# Mutating a minibinder against a bacterial protein-tyrosine-phosphatase

Target, a bacterial protein-tyrosine-phosphatase: MNLLFVCSKNRQRSPTAAHVVANDPEFADAGYEALSAGLNADSDTPLTPDLIRWADVVLVMEPGQRTRLSRRFRAHLRGKRVVCLSVPDRFEVLDPELIELLRRRLRQHLR

Starting binder: MKLSERVIRKLEESGADKHAVLMAAQNLYFNGKSEEGKEPLREIKKGLEFDRRAYLKILLDFGEKNGFSEEELERLRELVKKYQ

The predicted pose of the binder on its target:
Amino acid sequence: MNLLFVCSKNRQRSPTAAHVVANDPEFADAGYEALSAGLNADSDTPLTPDLIRWADVVLVMEPGQRTRLSRRFRAHLRGKRVVCLSVPDRFEVLDPELIELLRRRLRQHLR
Amino acid sequence: MKLSERVIRKLEESGADKHAVLMAAQNLYFNGKSEEGKEPLREIKKGLEFDRRAYLKILLDFGEKNGFSEEELERLRELVKKYQ
């Protein structure tokens, strides 16, 4: 199952979520694959229609990102599951507190 | 399983498609946490018109600099050879 994590810059929350899927045995051994992308043009991995086509589930961190996503990629998101993880923008990348929060939110939405 | 093994296995299984290569770069960069580790990600980002061989060479160079085992490096070399 292909998971695409999206936030604004793809520098903290979305890369940490992809890291959790790739490295935590609970997700890594369950057959999940993960990529991350950013909505901002200056993102290290800008979101593209190709990444949306690859994804089975698109996961955003905040409701505002879901709105931006839907406005820019309406046609590509037709029939795609979009989930908001509700993870605030107050963590550094790989912060242990962020990791634990992401593990909890992933369990809630992927089970 | 080690992250390097997961990355290499995914590349082998997918025929090193662009999503598997991007996944490799993101996983390896974030585990490396170095400025040098960002270069493969930038090059892949620029090459959305996909050059598979060039990206596999970037990943091989990353593995050589970041302590991948000789077995892992040989598997990456075979992928580079296969998709030239």
């Amino acid at each position: 199952m292909n998971l695409l994590f999206v936030c604004s810059k793809n520098r903290q929350r979305s890369p940490t979520a992809a890291h959790v899927v790739a490295n935590d045995p609970e997700f890594a051994d369950a057959g999940y694959e993960a990529l991350s992308a950013g909505l901002n043009a200056d993102s290290d991995t800008p979101l593209t229609p190709d990444l949306i086509r690859w994804a089975d589930v698109v996961l955003v961190m905040e409701p505002g990102q879901r709105t931006r996503l839907s406005r820019r990629f309406r046609a590509h998101l037709r029939g795609k599951r979009v989930v908001c993880l509700s993870v605030p923008d107050r963590f550094e990348v790989l912060d242990p507190e962020l990791i634990e929060l992401l593990r909890r939110r992933l369990r809630q939405h992927l089970r | 399983m080690k992250l390097s093994e997961r990355v290499i296995r995914k590349l082998e299984e997918s025929g090193a498609d662009k999503h598997a290569v991007l996944m490799a770069a993101q996983n390896l960069y974030f585990n490396g946490k170095s400025e040098e580790g960002k270069e493969p990600l930038r090059e892949i980002k620029k090459g959305l018109e996909f050059d598979r061989r060039a990206y596999l060479k970037i990943l091989l160079d990353f593995g050589e600099k970041n302590g991948f085992s000789e077995e892992e490096l040989e598997r990456l070399r075979e992928l580079v050879k296969k998709y030239q």

All structures and outcomes described here were computed, and none was confirmed by experiment.

## 1. p.Lys33Arg

The starting binder served as the first template. Its Lys33 lay in a loop and made no lasting contact with the target. With p.Lys33Arg installed, the binder was predicted to perform about as well, and the template was kept. Arginine also stayed clear of the target, so this exchange of positive side chains probably left the interface undisturbed.

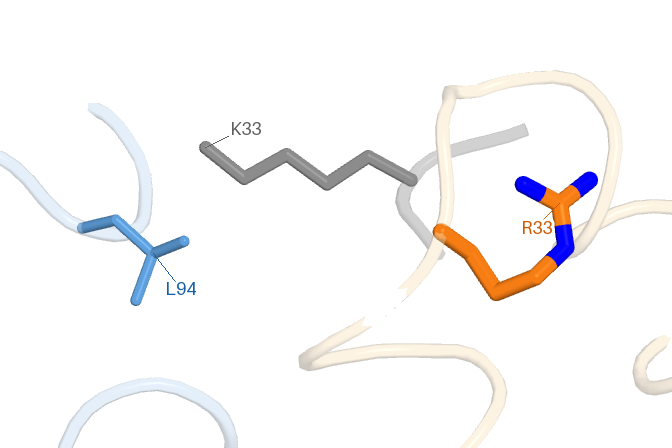
The p.Lys33Arg site is shown with target Leu94, with the old side chain in gray, the new one in orange and target residues in blue. Each close-up shows one of several predicted models, with close polar atoms joined by dashes; only those that persist from model to model count as bonds in the text.

## 2. p.Val21Ile

Binder Val21, in helix 2, had no steady partner on the target. The modelled interface after p.Val21Ile was far less stable. The variant had no reliable binding position, which the contacts did not explain. The extra carbon may have crowded the binder's own packing.

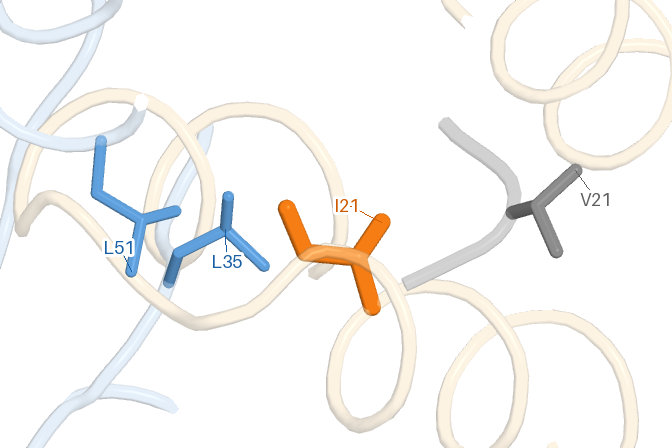
The p.Val21Ile variant is overlaid on the template's pose, with target Leu35 and Leu51.

## 3. p.Gln26Tyr

Binder Gln26, in helix 2, hydrogen-bonded to target Thr45 and to the backbone of target Ser36. Under p.Gln26Tyr, predicted affinity fell sharply. The variant could not be placed with confidence. A bulky, rigid ring probably could not reproduce the bonds of a flexible amide.

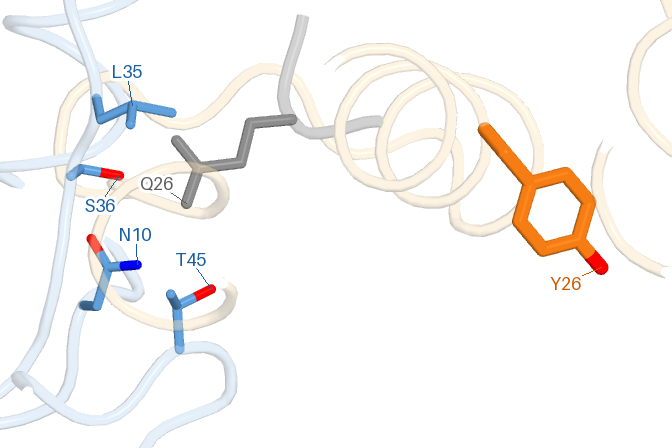
The p.Gln26Tyr variant is overlaid on the template's pose, with target Asn10, Leu35, Ser36 and Thr45.

## 4. p.His19Val

Binder His19, also in helix 2, packed against target Leu35, Asp50 and Trp54 and hydrogen-bonded to that aspartate. The mutation p.His19Val appeared to impair modelled binding severely, leaving no dependable pose. Histidine combines a flat packing surface with polar nitrogens, and the shorter, nonpolar valine presumably replaced neither.

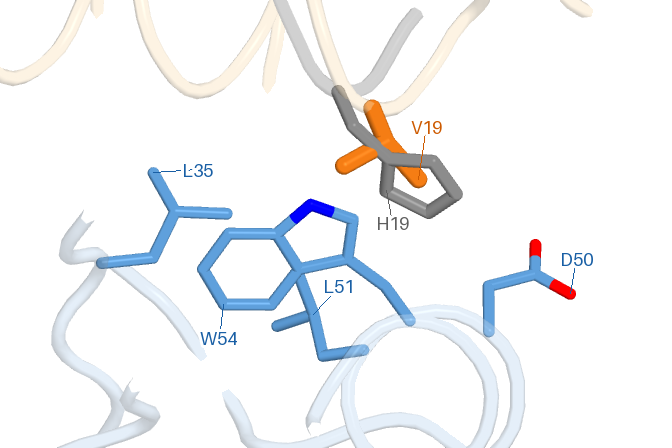
The p.His19Val site is shown with target Leu35, Asp50, Leu51 and Trp54.

## 5. p.Lys18Asn and p.Leu22His

In binder helix 2, Lys18 formed a salt bridge with target Asp50, while Leu22 rested against target Leu35 and Thr45. With p.Lys18Asn and p.Leu22His installed, the binder was predicted to be far inferior. Its position on the target became uncertain. Removing the charge or putting a polar ring into a hydrophobic contact could each have been responsible.

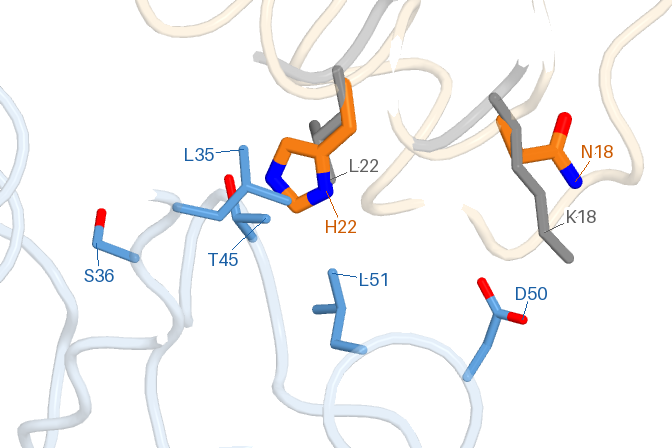
The p.Lys18Asn and p.Leu22His sites are shown with target Leu35, Ser36, Thr45, Asp50 and Leu51.

## 6. p.Gln26Ser

This variant replaced the binder glutamine that bridged target Ser36 and Thr45. The computed interface after p.Gln26Ser was much less stable, and no trustworthy pose emerged. Serine can form hydrogen bonds, but it was probably too short to reach these partners.

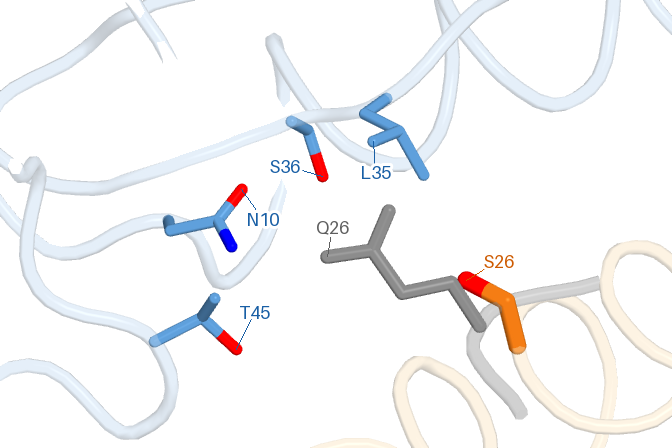
The p.Gln26Ser site is shown with target Asn10, Leu35, Ser36 and Thr45.

## 7. p.Arg6Tyr and p.Gln26Thr

Binder Arg6, in helix 1, hydrogen-bonded to the backbone of target Ala22 and lay against target Ala28. Binder Gln26 held its bonds to target Ser36 and Thr45. Under p.Arg6Tyr and p.Gln26Thr, expected affinity dropped steeply, with no settled binding arrangement. Threonine plausibly shared serine's lack of reach, although its effect could not be separated from the loss of arginine.

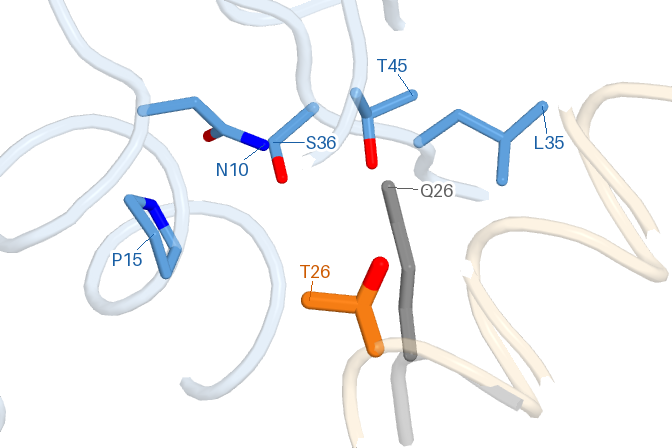
The p.Gln26Thr site is overlaid on the template's pose, with target Asn10, Pro15, Leu35, Ser36 and Thr45.

## 8. p.Gln26His

Here histidine replaced the binder amide that bonded to target Ser36 and Thr45. The mutation p.Gln26His appeared to impair predicted binding, though less drastically than the earlier replacements. The pose remained uncertain. Histidine can donate and accept hydrogen bonds, but the series suggested that this site needed glutamine's particular length and geometry.

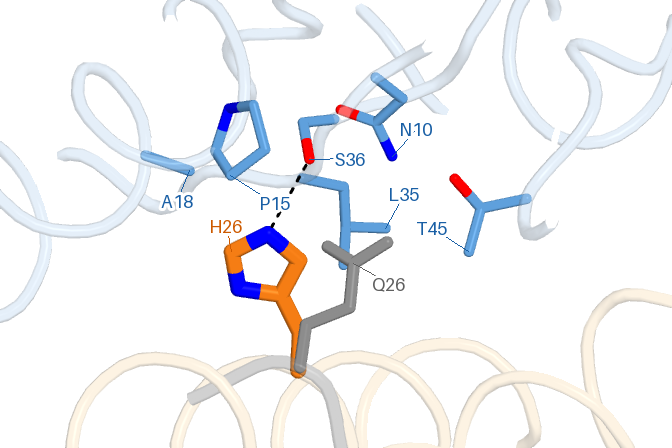
The p.Gln26His site is shown with target Asn10, Pro15, Ala18, Leu35, Ser36 and Thr45.

## 9. p.Lys38Arg and p.Lys45Met

Both positions lay in binder helix 3. Lys38 had no persistent target contact, whereas Lys45 hydrogen-bonded to the backbones of target Ser43 and Asp44 and packed against target Asp44 and Pro46. With p.Lys38Arg and p.Lys45Met installed, the binder was predicted to be far superior, and it became the template.

Binder Arg38 stayed away from the target, Met45 retained only the packing against target Asp44, and binder Arg42 gained a salt bridge to that aspartate. An uncharged methionine may have let the arginine approach, but neither mutation was tested alone.

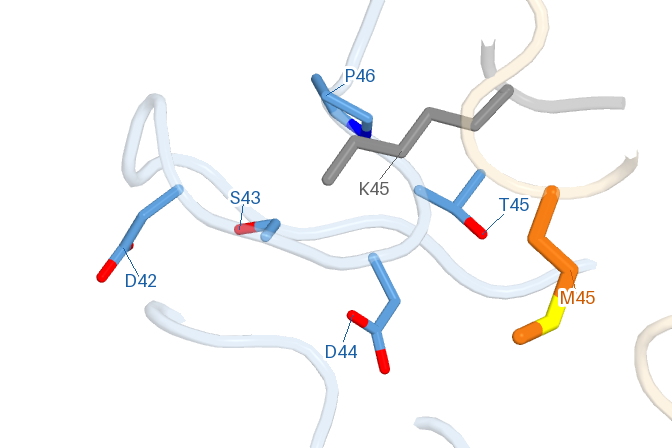
The p.Lys45Met site is shown with target Asp42, Ser43, Asp44, Thr45 and Pro46.

## 10. p.Val21Ile and p.Asn27His

In helix 2 of the new template, Val21 made no regular target contact and Asn27 only grazed target Ala22. The modelled interface after p.Val21Ile and p.Asn27His was far less stable, and the binder lacked a reliable placement. Isoleucine had been damaging on the earlier template, so this pair revealed little about histidine.

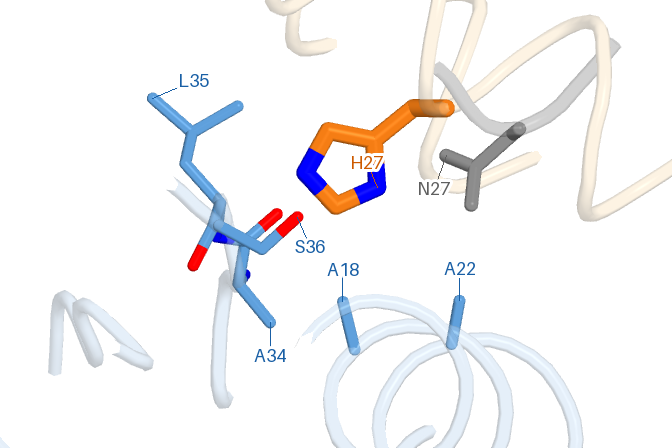
The p.Asn27His site is shown with target Ala18, Ala22, Ala34, Leu35 and Ser36.

## 11. p.Leu3Ile and p.Tyr29Phe

Binder Leu3, in helix 1, had no steady target partner, and Tyr29, in helix 2, brushed target Asp44. Under p.Leu3Ile and p.Tyr29Phe, computed affinity went down greatly. No convincing pose was found. Such sparse contacts did not explain the loss, and either the shifted branch or the missing hydroxyl might have mattered.

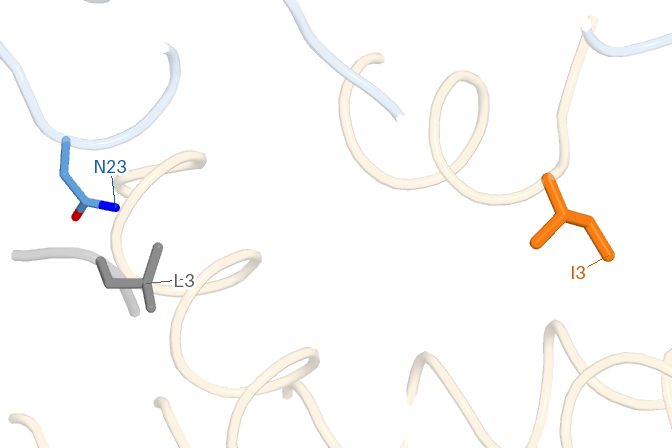
The p.Leu3Ile site is overlaid on the template's pose, with target Asn23.

## 12. p.Asn27His and p.Val80Ile

Binder Asn27 lightly touched target Ala22, while Val80, in helix 5, had no lasting target contact. Together, p.Asn27His and p.Val80Ile appeared to weaken predicted binding drastically. The binding position was again unresolved. Histidine had now featured in two poor pairs, which cast suspicion on it without isolating its effect.

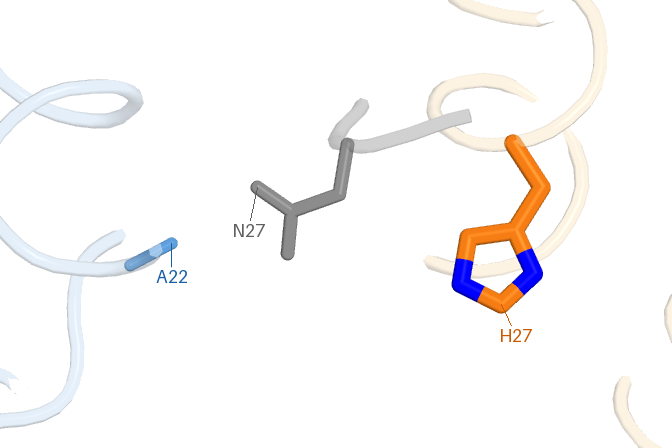
The p.Asn27His site is overlaid on the template's pose, with target Ala22.

## 13. p.Asn27His

This variant changed only binder Asn27, with its faint contact to target Ala22. With p.Asn27His installed, the binder was expected to be much poorer. Histidine packed against target Ala18 and Ala22 and hydrogen-bonded to the backbone of target Ala34, but binder Lys10 lost its packing against target Glu33. The larger ring may have displaced the binder, so that added local contacts came at the expense of overall fit.

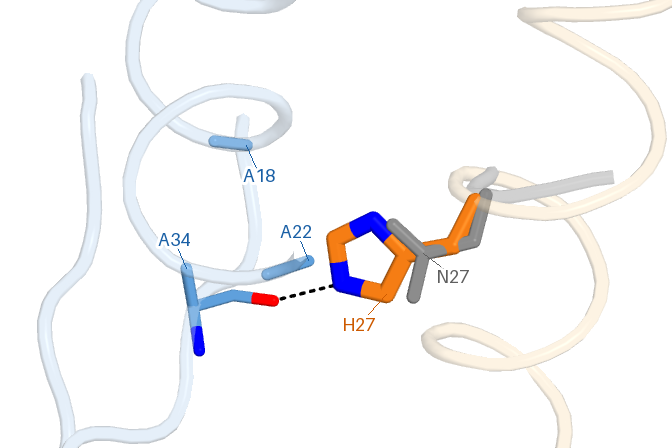
The p.Asn27His site is shown with target Ala18, Ala22 and Ala34.

## 14. p.Tyr29Phe

Binder Tyr29 made only a glancing contact with target Asp44. The predicted interface after p.Tyr29Phe was much less stable. Phenylalanine had no steady target contact, and binder Leu22 and Gln26 both lost hold of target Thr45. Binder Met45 shifted from target Asp44 to Thr45. The hydroxyl may therefore have helped to align this target loop with the binder.

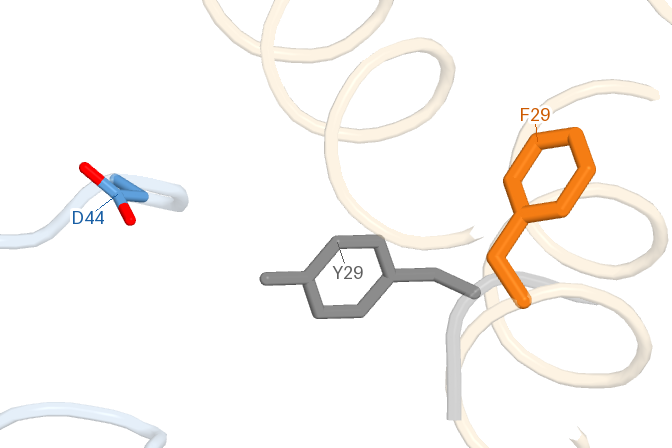
The p.Tyr29Phe site is shown with target Asp44.

## 15. p.Leu22Val

Binder Leu22 packed against both Leu35 and Thr45 of the target. Under p.Leu22Val, modelled affinity fell heavily. Valine reached only target Leu35, binder Gln26 lost its bonds to target Ser36 and Thr45, and binder Met45 again moved from target Asp44 to Thr45. Hydrophobicity alone seemed insufficient, and leucine's length and shape probably supported the neighboring hydrogen bonds.

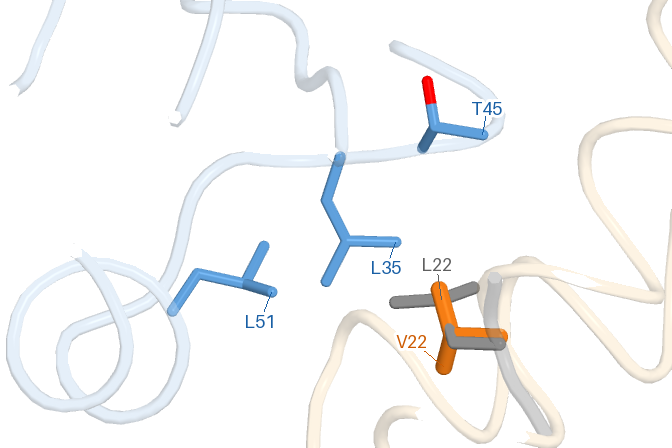
The p.Leu22Val site is shown with target Leu35, Thr45 and Leu51.

## 16. p.Gly47Asn

Binder Gly47 lay in a loop, without a regular target partner. The mutation p.Gly47Asn appeared to improve predicted binding, and the variant became the template. Asparagine just reached target Thr48 and Leu51. It tolerates many of the turn conformations that glycine favors, so it may have preserved the loop while adding a little contact surface.

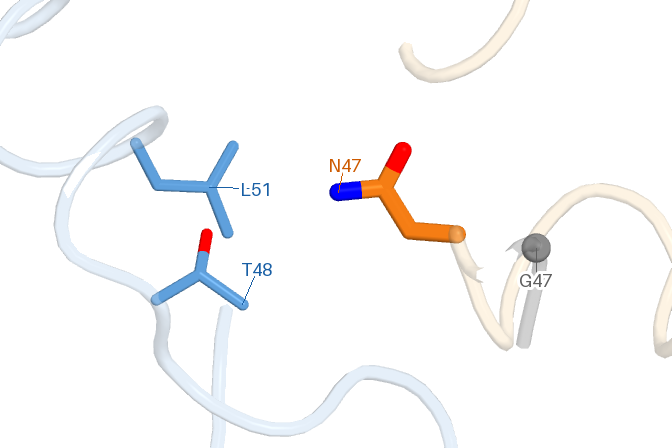
The p.Gly47Asn site is shown with target Thr48 and Leu51.

## 17. p.Gly37Glu

Binder Gly37, in helix 3, made no sustained target contact. With p.Gly37Glu installed, the binder was predicted to be superior, and the mutation was retained. Glutamate likewise had no target partner. Elsewhere, binder Phe30 gained packing against target Val93 and Leu94, and binder Arg6 regained target Ala28. In this comparison, binder Gln26 lost its bond to target Ser36 and binder Arg42 its salt bridge to target Asp44. Glutamate favors helices more than glycine does, so the benefit may have come from a steadier helix.

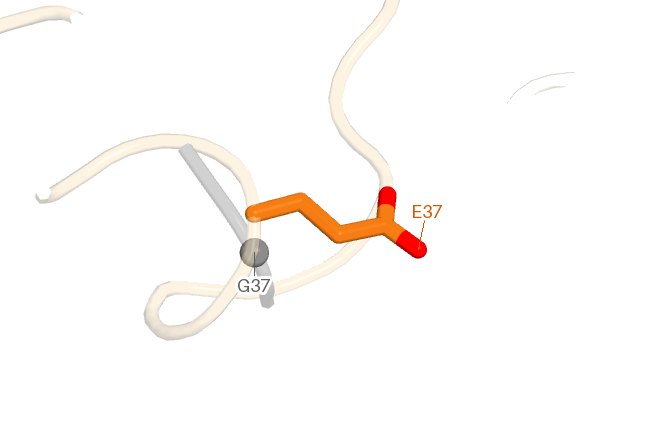
The p.Gly37Glu site is shown with no target residue close enough to be drawn.

## The resulting design and what the target favored

The best design carried p.Gly37Glu, p.Lys38Arg, p.Lys45Met and p.Gly47Asn. Its interface was modelled with confidence, and it was predicted to bind far better than the starting binder. The bond from binder Gln26 to target Ser36 was present in the final model, so its apparent loss was uncertain.

Final binder: MKLSERVIRKLEESGADKHAVLMAAQNLYFNGKSEEEREPLREIMKNLEFDRRAYLKILLDFGEKNGFSEEELERLRELVKKYQ

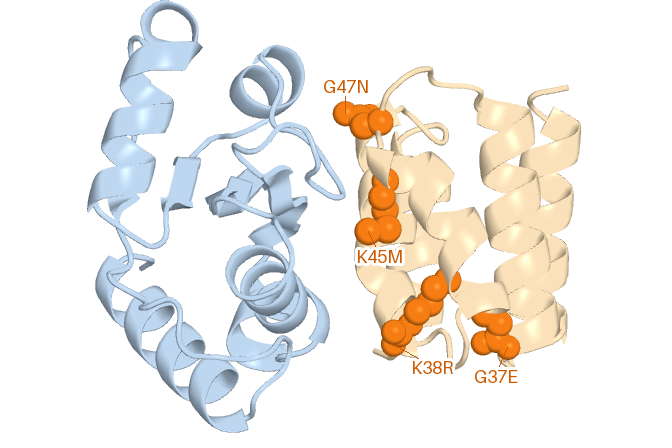
The whole final complex is shown with the target in pale blue, the binder in pale orange and side chains that differ from the start as orange spheres.

The predictions favored a conserved face on binder helix 2. Position 19 suited a polar ring that packed on target Leu35 and Trp54 while bonding to Asp50. Position 22 suited leucine, which spanned target Leu35 and Thr45, and position 26 suited glutamine's long amide, which bridged target Ser36 and Thr45. Binder Met23 and Phe30, neither of them varied, added nonpolar packing, the former on target Glu33, Leu35 and Trp54 and the latter on target Pro15, Val93 and Leu94.

Around this center, the models placed positive binder residues against target acids, Arg6 with Asp29 and Lys10 with Glu33. Binder Met45 and Lys46 took part in backbone hydrogen bonds with target Thr45 and Ser43, respectively. The predicted gains arose in helix 3 and the following loop, from Met45 together with Arg38 and from replacing the two glycines.

The predictions disfavored shortening binder residues 19, 22 or 26, placing a ring at 26 or 27, enlarging Val21 and removing the hydroxyl of Tyr29. Even conservative mutations with little direct target contact were best avoided in helix 2.